# Mutating a minibinder against a Streptosporangiales recombinase

The target was a recombinase family protein from Streptosporangiales, possibly a single domain of it. The site comprised a largely hydrophobic helix face and a neighbouring loop, approached by helices 3 and 4 of a 92-residue minibinder.

Target sequence: MALIGLVRVSTDKQNTQRQHDALAPICLKVFEEKISGKLNTDDRPALLNALSHIRDGDLLTVQEVDRLGRNLLEGLIVLNDLFQRDVGVKVLEGIAAGEHTERLP

Starting binder: NNKDDEKDYKEAFKLIQKAKDAGASDVEIELMKKALINAIKTDDVEILADDAEELIKLAKKTKSPIIKKIISKLLKILIKLILRRLRRLKSQ

Folding the sequences together gives this model.
């Protein structure tokens, strides 16, 4: 089992660095993604790249759930989509902290 | 309506009462109640997520550690409800 990290780039460089500091010690590899306004809104190259490194039992790992998208709702939608694709997600901190690996009944 | 949702609604009601007992402001209580009422009344995840974001902002402003912790517990319930709704929509 490996942890594969995803960082959401922020205009606040301290925020981006805090994500790396949390993920680097525990993740096999960390991918960084800039999610910006309306330009290229359907394109998630770092997420797709991170998913290409996920094997059965590996966890996509983020500091907080909203790092999966632009905001909380998008983060939760992405989390649910990954669960539907049998990709486990580990969230380190915040209101959705935990391992999200349970199959829907 | 699902039994897990009903258990979560009961827990949220208790949290709001604990916040009142701990001296939460009328604004804090109103926002917490709004979030719970919407969660019971609608399956619209956008509305529920907007309420959750308002509560996140409230928790950052709240000076009381006790009220802050109660808001955080309520937020965990709301997130669970939102995820349950999303899973229901996808499983159809």
């Amino acid at each position: 089992m490996a942890l594969i990290g995803l960082v959401r780039v922020s205009t606040d460089k301290q925020n981006t660095q805090r994500q790396h500091d949390a993920l680097a010690p525990i993740c096999l590899k960390v991918f960084e993604e800039k999610i910006s306004g309306k330009l290229n809104t359907d394109d998630r190259p770092a997420l797709l790249n991170a998913l290409s490194h996920i094997r059965d039992g590996d966890l996509l790992t983020v500091q907080e759930v909203d790092r999966l998208g632009r905001n909380l709702l998008e983060g939760l939608i992405v989390l649910n989509d990954l669960f539907q694709r049998d990709v486990g997600v580990k969230v380190l901190e915040g209101i959705a902290a935990g391992e999200h690996t349970e199959r829907l009944p | 309506n699902n039994k897990d949702d009903e258990k979560d609604y009961k827990e949220a009601f208790k949290l709001i009462q604990k916040a009142k007992d701990a001296g939460a402001s009328d604004v804090e209580i109103e926002l917490m109640k709004k979030a719970l009422i919407n969660a019971i009344k609608t399956d619209d995840v956008e509305i529920l997520a907007d309420d959750a974001e308002e509560l996140i902002k409230l928790a950052k402003k709240t000076k009381s550690p006790i009220i802050k912790k109660i808001i955080s517990k309520l937020l965990k319930i709301l997130i669970k409800l939102i995820l349950r709704r999303l899973r229901r929509l996808k499983s159809q």

Every structure and outcome here was computed by a model, and none was measured. Each variant was built on and compared with the reference, the best design up to that point. All mutations were in the binder.

## Ala49→Leu and Lys90→Asn

Ala49 in helix 3 lay against target Leu73, while Lys90 in helix 4 formed a salt bridge with target Asp81 and touched Gln84. The variant was predicted to bind far more weakly and was dropped. It had no reliable placement on the target. Leucine may have crowded a close fit, and asparagine gave up the charge pairing.

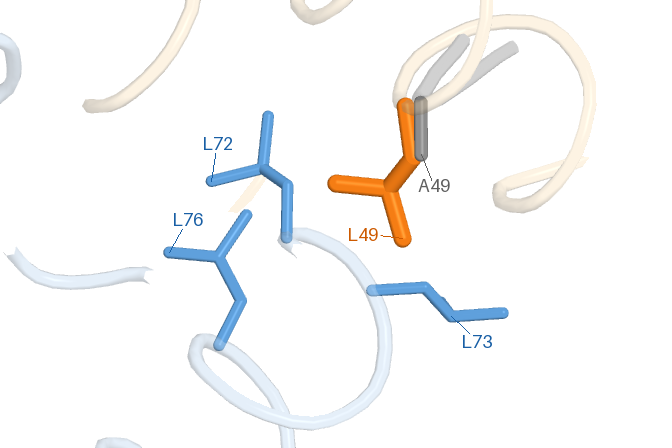
Ala49→Leu near target Leu72, Leu73 and Leu76, with the old side chain gray, the new one orange and target residues blue. These views use one predicted model apiece and draw its polar contacts as dashes; the description keeps to bonds found in a majority of the models.

## Ile56→Lys, Lys76→Arg and Ile79→Val

Ile56 touched target Ile95, Lys76 only grazed it, and Ile79 contacted target Leu72, Leu76 and Ile95. Predicted binding was stronger, and this variant became the reference. Lys56 kept its contact, Val79 settled against target Ile95 and Ala96, and Arg76 met Ile95 while hydrogen-bonding to the Gly94 backbone. Arginine's guanidinium suits exposed backbone carbonyls, although no mutation could be credited alone.

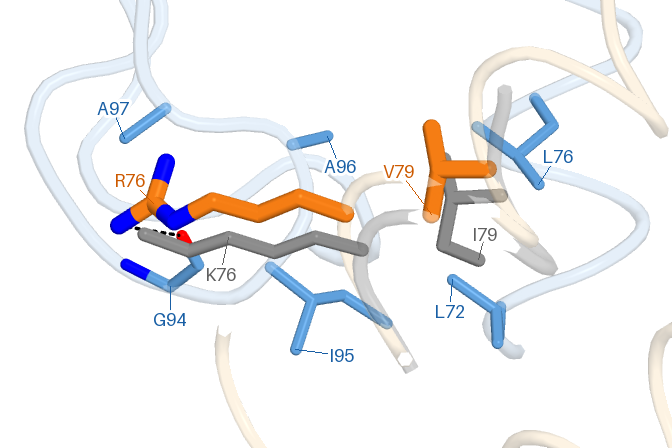
Ile79→Val and Lys76→Arg with target Leu72, Leu76 and Gly94 through Ala97.

## Glu46→Leu and Leu83→Trp

Glu46 rested on target Leu73, and binder Leu83 on target Leu76 and Leu79. The pair was predicted to be strongly deleterious and was discarded. No dependable complex emerged; tryptophan may have been too bulky for the space between the helices.

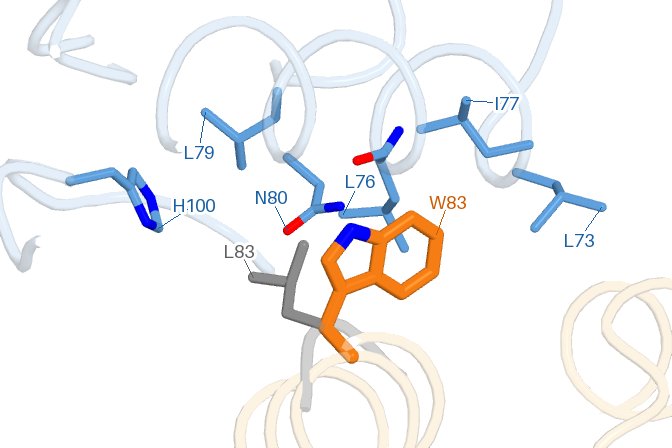
Leu83→Trp, laid onto the earlier design's pose, near target Leu76, Leu79 and Asn80.

## Glu53→Leu and Arg87→Val

Glu53 contacted target Leu72, and Arg87 reached target Phe83 and Leu104. Predicted binding fell sharply, so the reference stood. The model could not settle on a binding mode. Long polar side chains can cover hydrophobic groups while keeping their tips in water, which these shorter, branched replacements perhaps could not mimic.

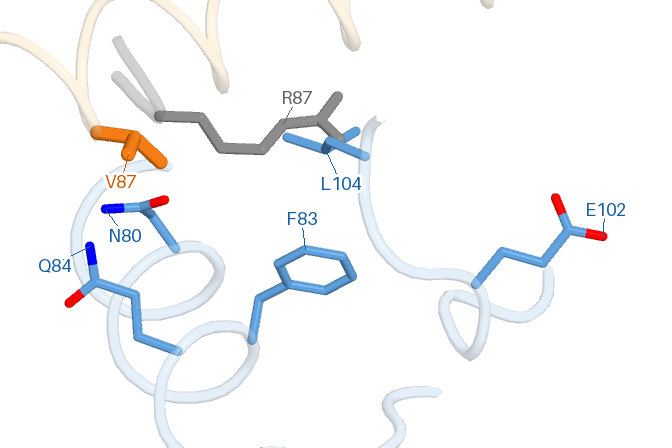
Arg87→Val near target Phe83, Gln84 and Leu104.

## Leu58→Val and Ser72→His

Neither Leu58 in helix 3 nor Ser72 in helix 4 had a lasting target contact. The variant was predicted to bind more tightly and replaced the reference. His72 now reached target Ile95, while Val58 stayed out of the interface. The ring plausibly added cover over the loop, though an indirect effect of Val58 remained possible.

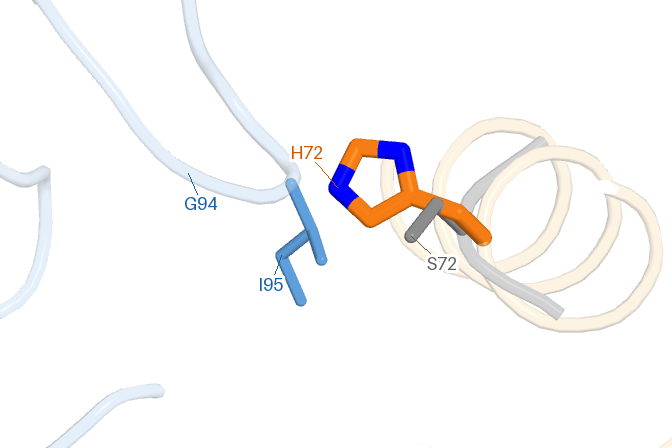
Ser72→His beside target Gly94 and Ile95.

## Val79→Trp and Arg87→Lys

Val79 sat against target Ile95 and Ala96, and Arg87 against target Phe83. Much weaker binding was predicted, and neither mutation was kept. The binder's position became uncertain. An indole probably overfilled valine's space, and lysine lacked the flat guanidinium that can lie against an aromatic ring.

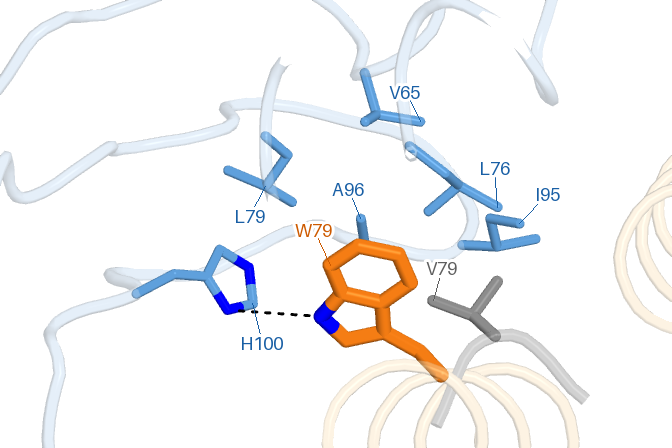
Val79→Trp among target Leu76, Leu79, Ile95 and Ala96.

## Lys7→Leu and Glu46→Gln

Lys7 in helix 1 made no regular target contact, whereas Glu46 touched target Leu73. The change was predicted to be neutral and was not adopted. Leu7 stayed clear of the target, and Gln46 preserved the contact, suggesting that charge was dispensable there. Elsewhere, binder Leu83 gained target Leu104, and Arg76 lost a hydrogen bond that it made to the target Ala97 backbone in the reference.

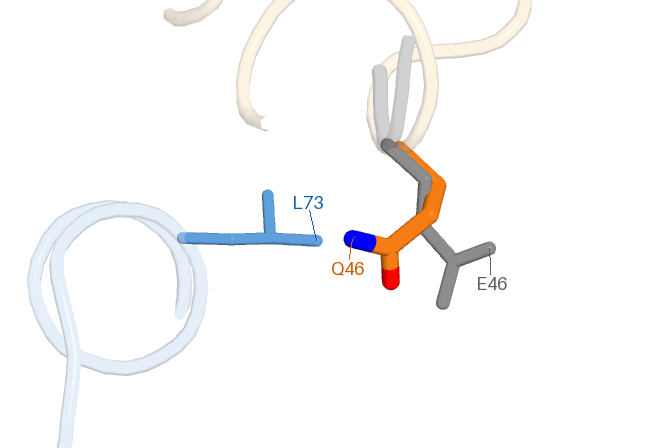
Glu46→Gln beside target Leu73.

## Glu53→Ser and Arg76→Tyr

Glu53 leaned on target Leu72; Arg76 touched target Ile95 and hydrogen-bonded to the backbone of Gly94 and Ala97. This variant was predicted to bind much more weakly and was set aside. No credible arrangement was found. Serine was probably too short to cover the leucine, and tyrosine could not offer arginine's spread of hydrogen-bond donors.

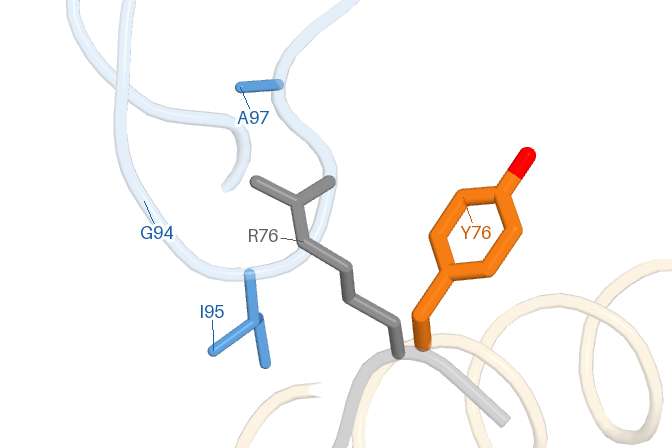
Arg76→Tyr with target Gly94, Ile95 and Ala97.

## Val45→Asp, Lys56→Glu and Val79→Ile

Val45 contacted target Leu73, Lys56 target Ile95, and Val79 both Ile95 and Ala96. Together the mutations were predicted to be highly deleterious, leaving the reference unchanged. Asp45 scarcely reached Leu73, and Glu56, though still on Ile95, came close to the like charge of target Glu64. Ile79 exchanged Ala96 for target Leu72 and Leu76, and binder Leu83 picked up target Leu104. Lost hydrophobic cover and charge repulsion were the likeliest costs.

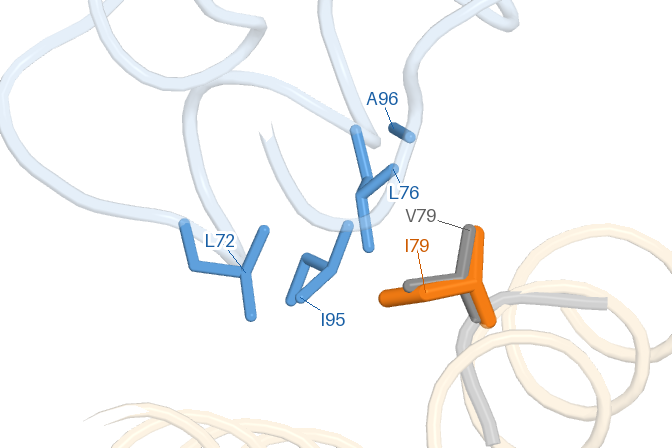
Val79→Ile with target Leu72, Leu76, Ile95 and Ala96.

## Gln17→Glu, Lys90→Arg and Ser91→Ala

Of these residues, only Lys90 engaged the target consistently, through its salt bridge to Asp81. Predicted binding was essentially unchanged, and the reference was retained. Arg90 formed the same bridge while Glu17 and Ala91 remained unengaged, consistent with either basic residue serving at position 90.

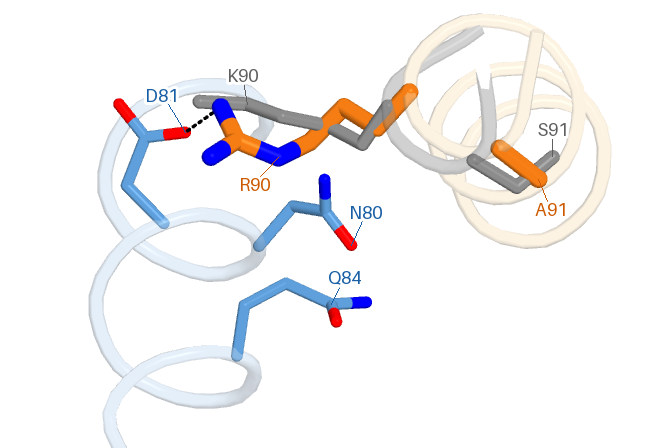
Lys90→Arg and Ser91→Ala near target Asn80, Asp81 and Gln84.

## Leu86→Gln and Arg87→Lys

Leu86 nestled against target Leu76, Ile77 and Asn80, and Arg87 against target Phe83. The model predicted far weaker binding, and the variant was rejected. It gave no trustworthy bound structure. Glutamine likely put a polar amide on a mostly hydrophobic patch, but Lys87, present in an earlier large predicted loss, may also have contributed.

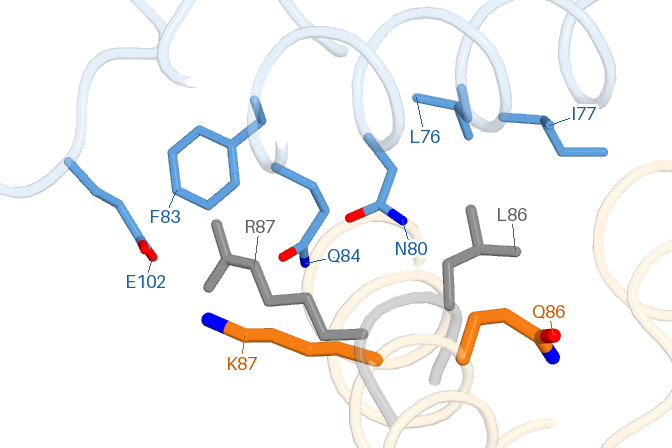
Arg87→Lys and Leu86→Gln, laid onto the earlier design's pose, near target Leu76, Ile77, Asn80 and Phe83.

## Arg76→Phe and Lys90→Pro

Arg76 held the target loop at Gly94, Ile95 and Ala97, while Lys90 paired with target Asp81. Predicted binding was much weaker, so both original residues stayed. Phe76 made no backbone hydrogen bonds and only brushed Ile95; Pro90 had no persistent contact. Binder Lys56 left Ile95 for a salt bridge with target Asp66, Val79 lost target Ala96, and binder Leu83 lost target Leu79. Removing polar anchors at both ends of the contact surface apparently shifted the binder.

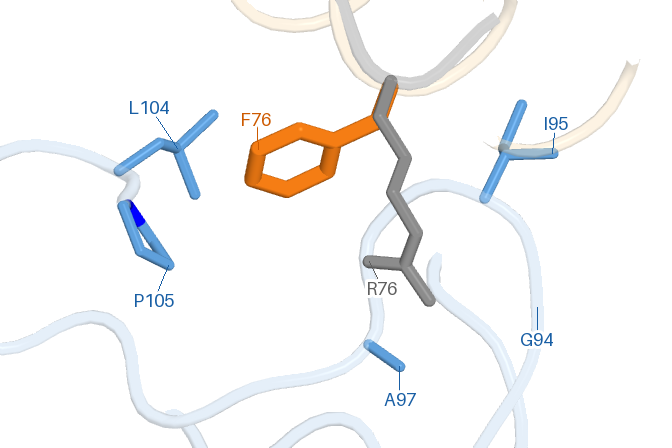
Arg76→Phe near target Gly94, Ile95 and Ala97.

## Glu53→Arg and Leu75→Lys

Glu53 lay against target Leu72, and binder Leu75 against target Ile95. The combination was predicted to be severely deleterious and was not carried forward. The docking was too uncertain to show contacts. Lysine may have forced a charge into hydrophobic packing, or position 53 may have needed glutamate's particular shape and charge.

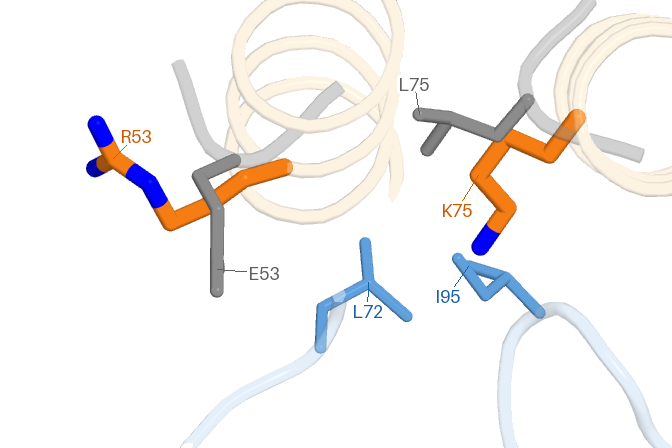
Leu75→Lys and Glu53→Arg with target Leu72 and Ile95.

## Leu83→Met and Arg87→Asn

Binder Leu83 met target Leu76 and Leu79, and Arg87 met target Phe83. The variant was predicted to bind far more weakly and was abandoned. Met83 nevertheless kept both leucine contacts and added target Asn80, Phe83 and Leu104. Asn87 left Phe83 and merely skimmed target Asn80, Gln84, Arg103 and Leu104, while Val79 lost target Ala96. Methionine's wider reach apparently did not make up for the poorer fit elsewhere.

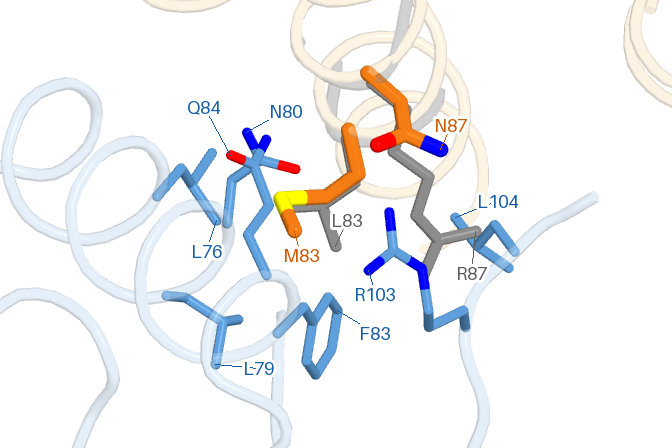
Leu83→Met and Arg87→Asn with target Leu76, Leu79, Asn80, Phe83 and Leu104.

## Ala59→Leu, Arg76→Lys and Val79→Ile

Ala59 had no sustained target contact; Arg76 hydrogen-bonded to the target loop, and Val79 touched its Ile95 and Ala96. Predicted binding was weaker, and the reference held. Leu59 stayed off the target, Lys76 lost the hydrogen bonds and only grazed Ile95, and Ile79 again traded Ala96 for target Leu72 and Leu76. Since both were reversions to starting residues, this supported Arg76 and Val79 as a pair, though Leu59's effect was not separated.

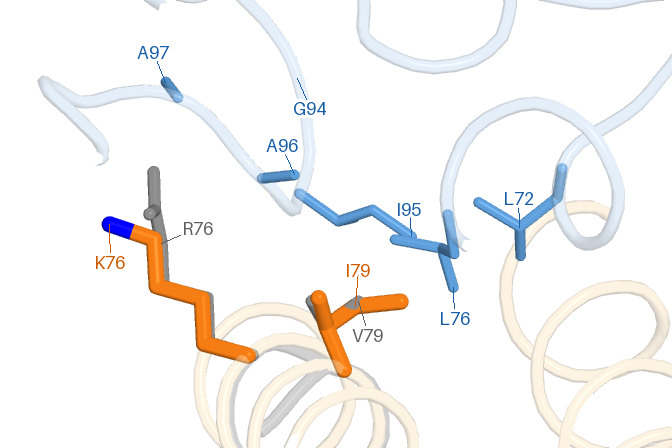
Val79→Ile and Arg76→Lys with target Leu72, Leu76 and Gly94 through Ala97.

## Ala59→Lys and Lys90→Arg

Ala59 lay outside the interface, and Lys90 bridged to target Asp81. These mutations were predicted to be beneficial, and both were kept. Lys59 made no lasting contact, and Arg90 rested against target Gln84 without the salt bridge. The contacts did not explain the gain. Arg90 had appeared in a neutral variant, which hinted at an indirect role for Lys59 without isolating it.

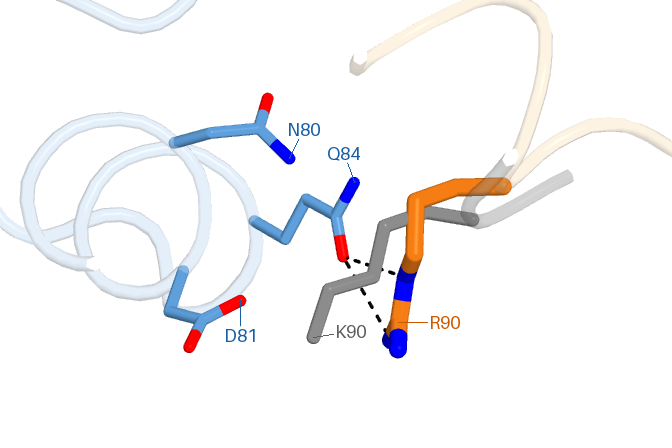
Lys90→Arg near target Asn80, Asp81 and Gln84.

## The final design

That variant was the best overall, with a confidently modelled interface and far stronger predicted binding than the start. It carried Ile56→Lys, Leu58→Val, Ala59→Lys, Ser72→His, Lys76→Arg, Ile79→Val and Lys90→Arg.

Final binder: NNKDDEKDYKEAFKLIQKAKDAGASDVEIELMKKALINAIKTDDVEILADDAEELKKVKKKTKSPIIKKIIHKLLRILVKLILRRLRRLRSQ

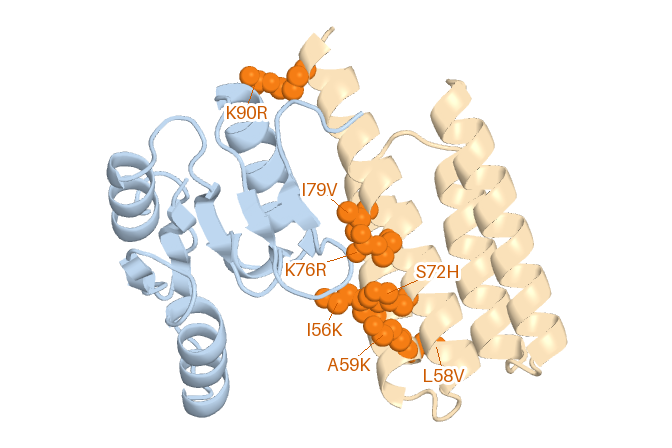
The final complex, with the target pale blue, the binder pale orange and side chains that differ from the start as orange spheres.

## What the predictions favored

Along the target helix, the predictions favored modest hydrophobic side chains: binder Val45 and Ala49 on target Leu73, and binder Ile82, Leu83 and Leu86 around target Leu76. Binder position 46 accepted glutamate or glutamine. Longer polar residues lined the edges, with binder Glu53 touching target Leu72 and hydrogen-bonding to its backbone, Arg87 on target Phe83, and lysine or arginine at 90 near target Asp81 and Gln84.

At the target loop, they favored surrounding Ile95 with binder Lys56, His72, Leu75 and Val79, while binder Arg76 hydrogen-bonded to the backbone of target Gly94 and Ala97.

Changes to avoid, on these predictions, were added bulk at binder positions 49, 79 and 83, aromatics at 76, acids at 45 and 56, polar residues at 75 and 86, and proline at 90. Every variant replacing Glu53 or Arg87 also had much weaker predicted binding. Because mutations always came in groups, each single-position preference remained an inference.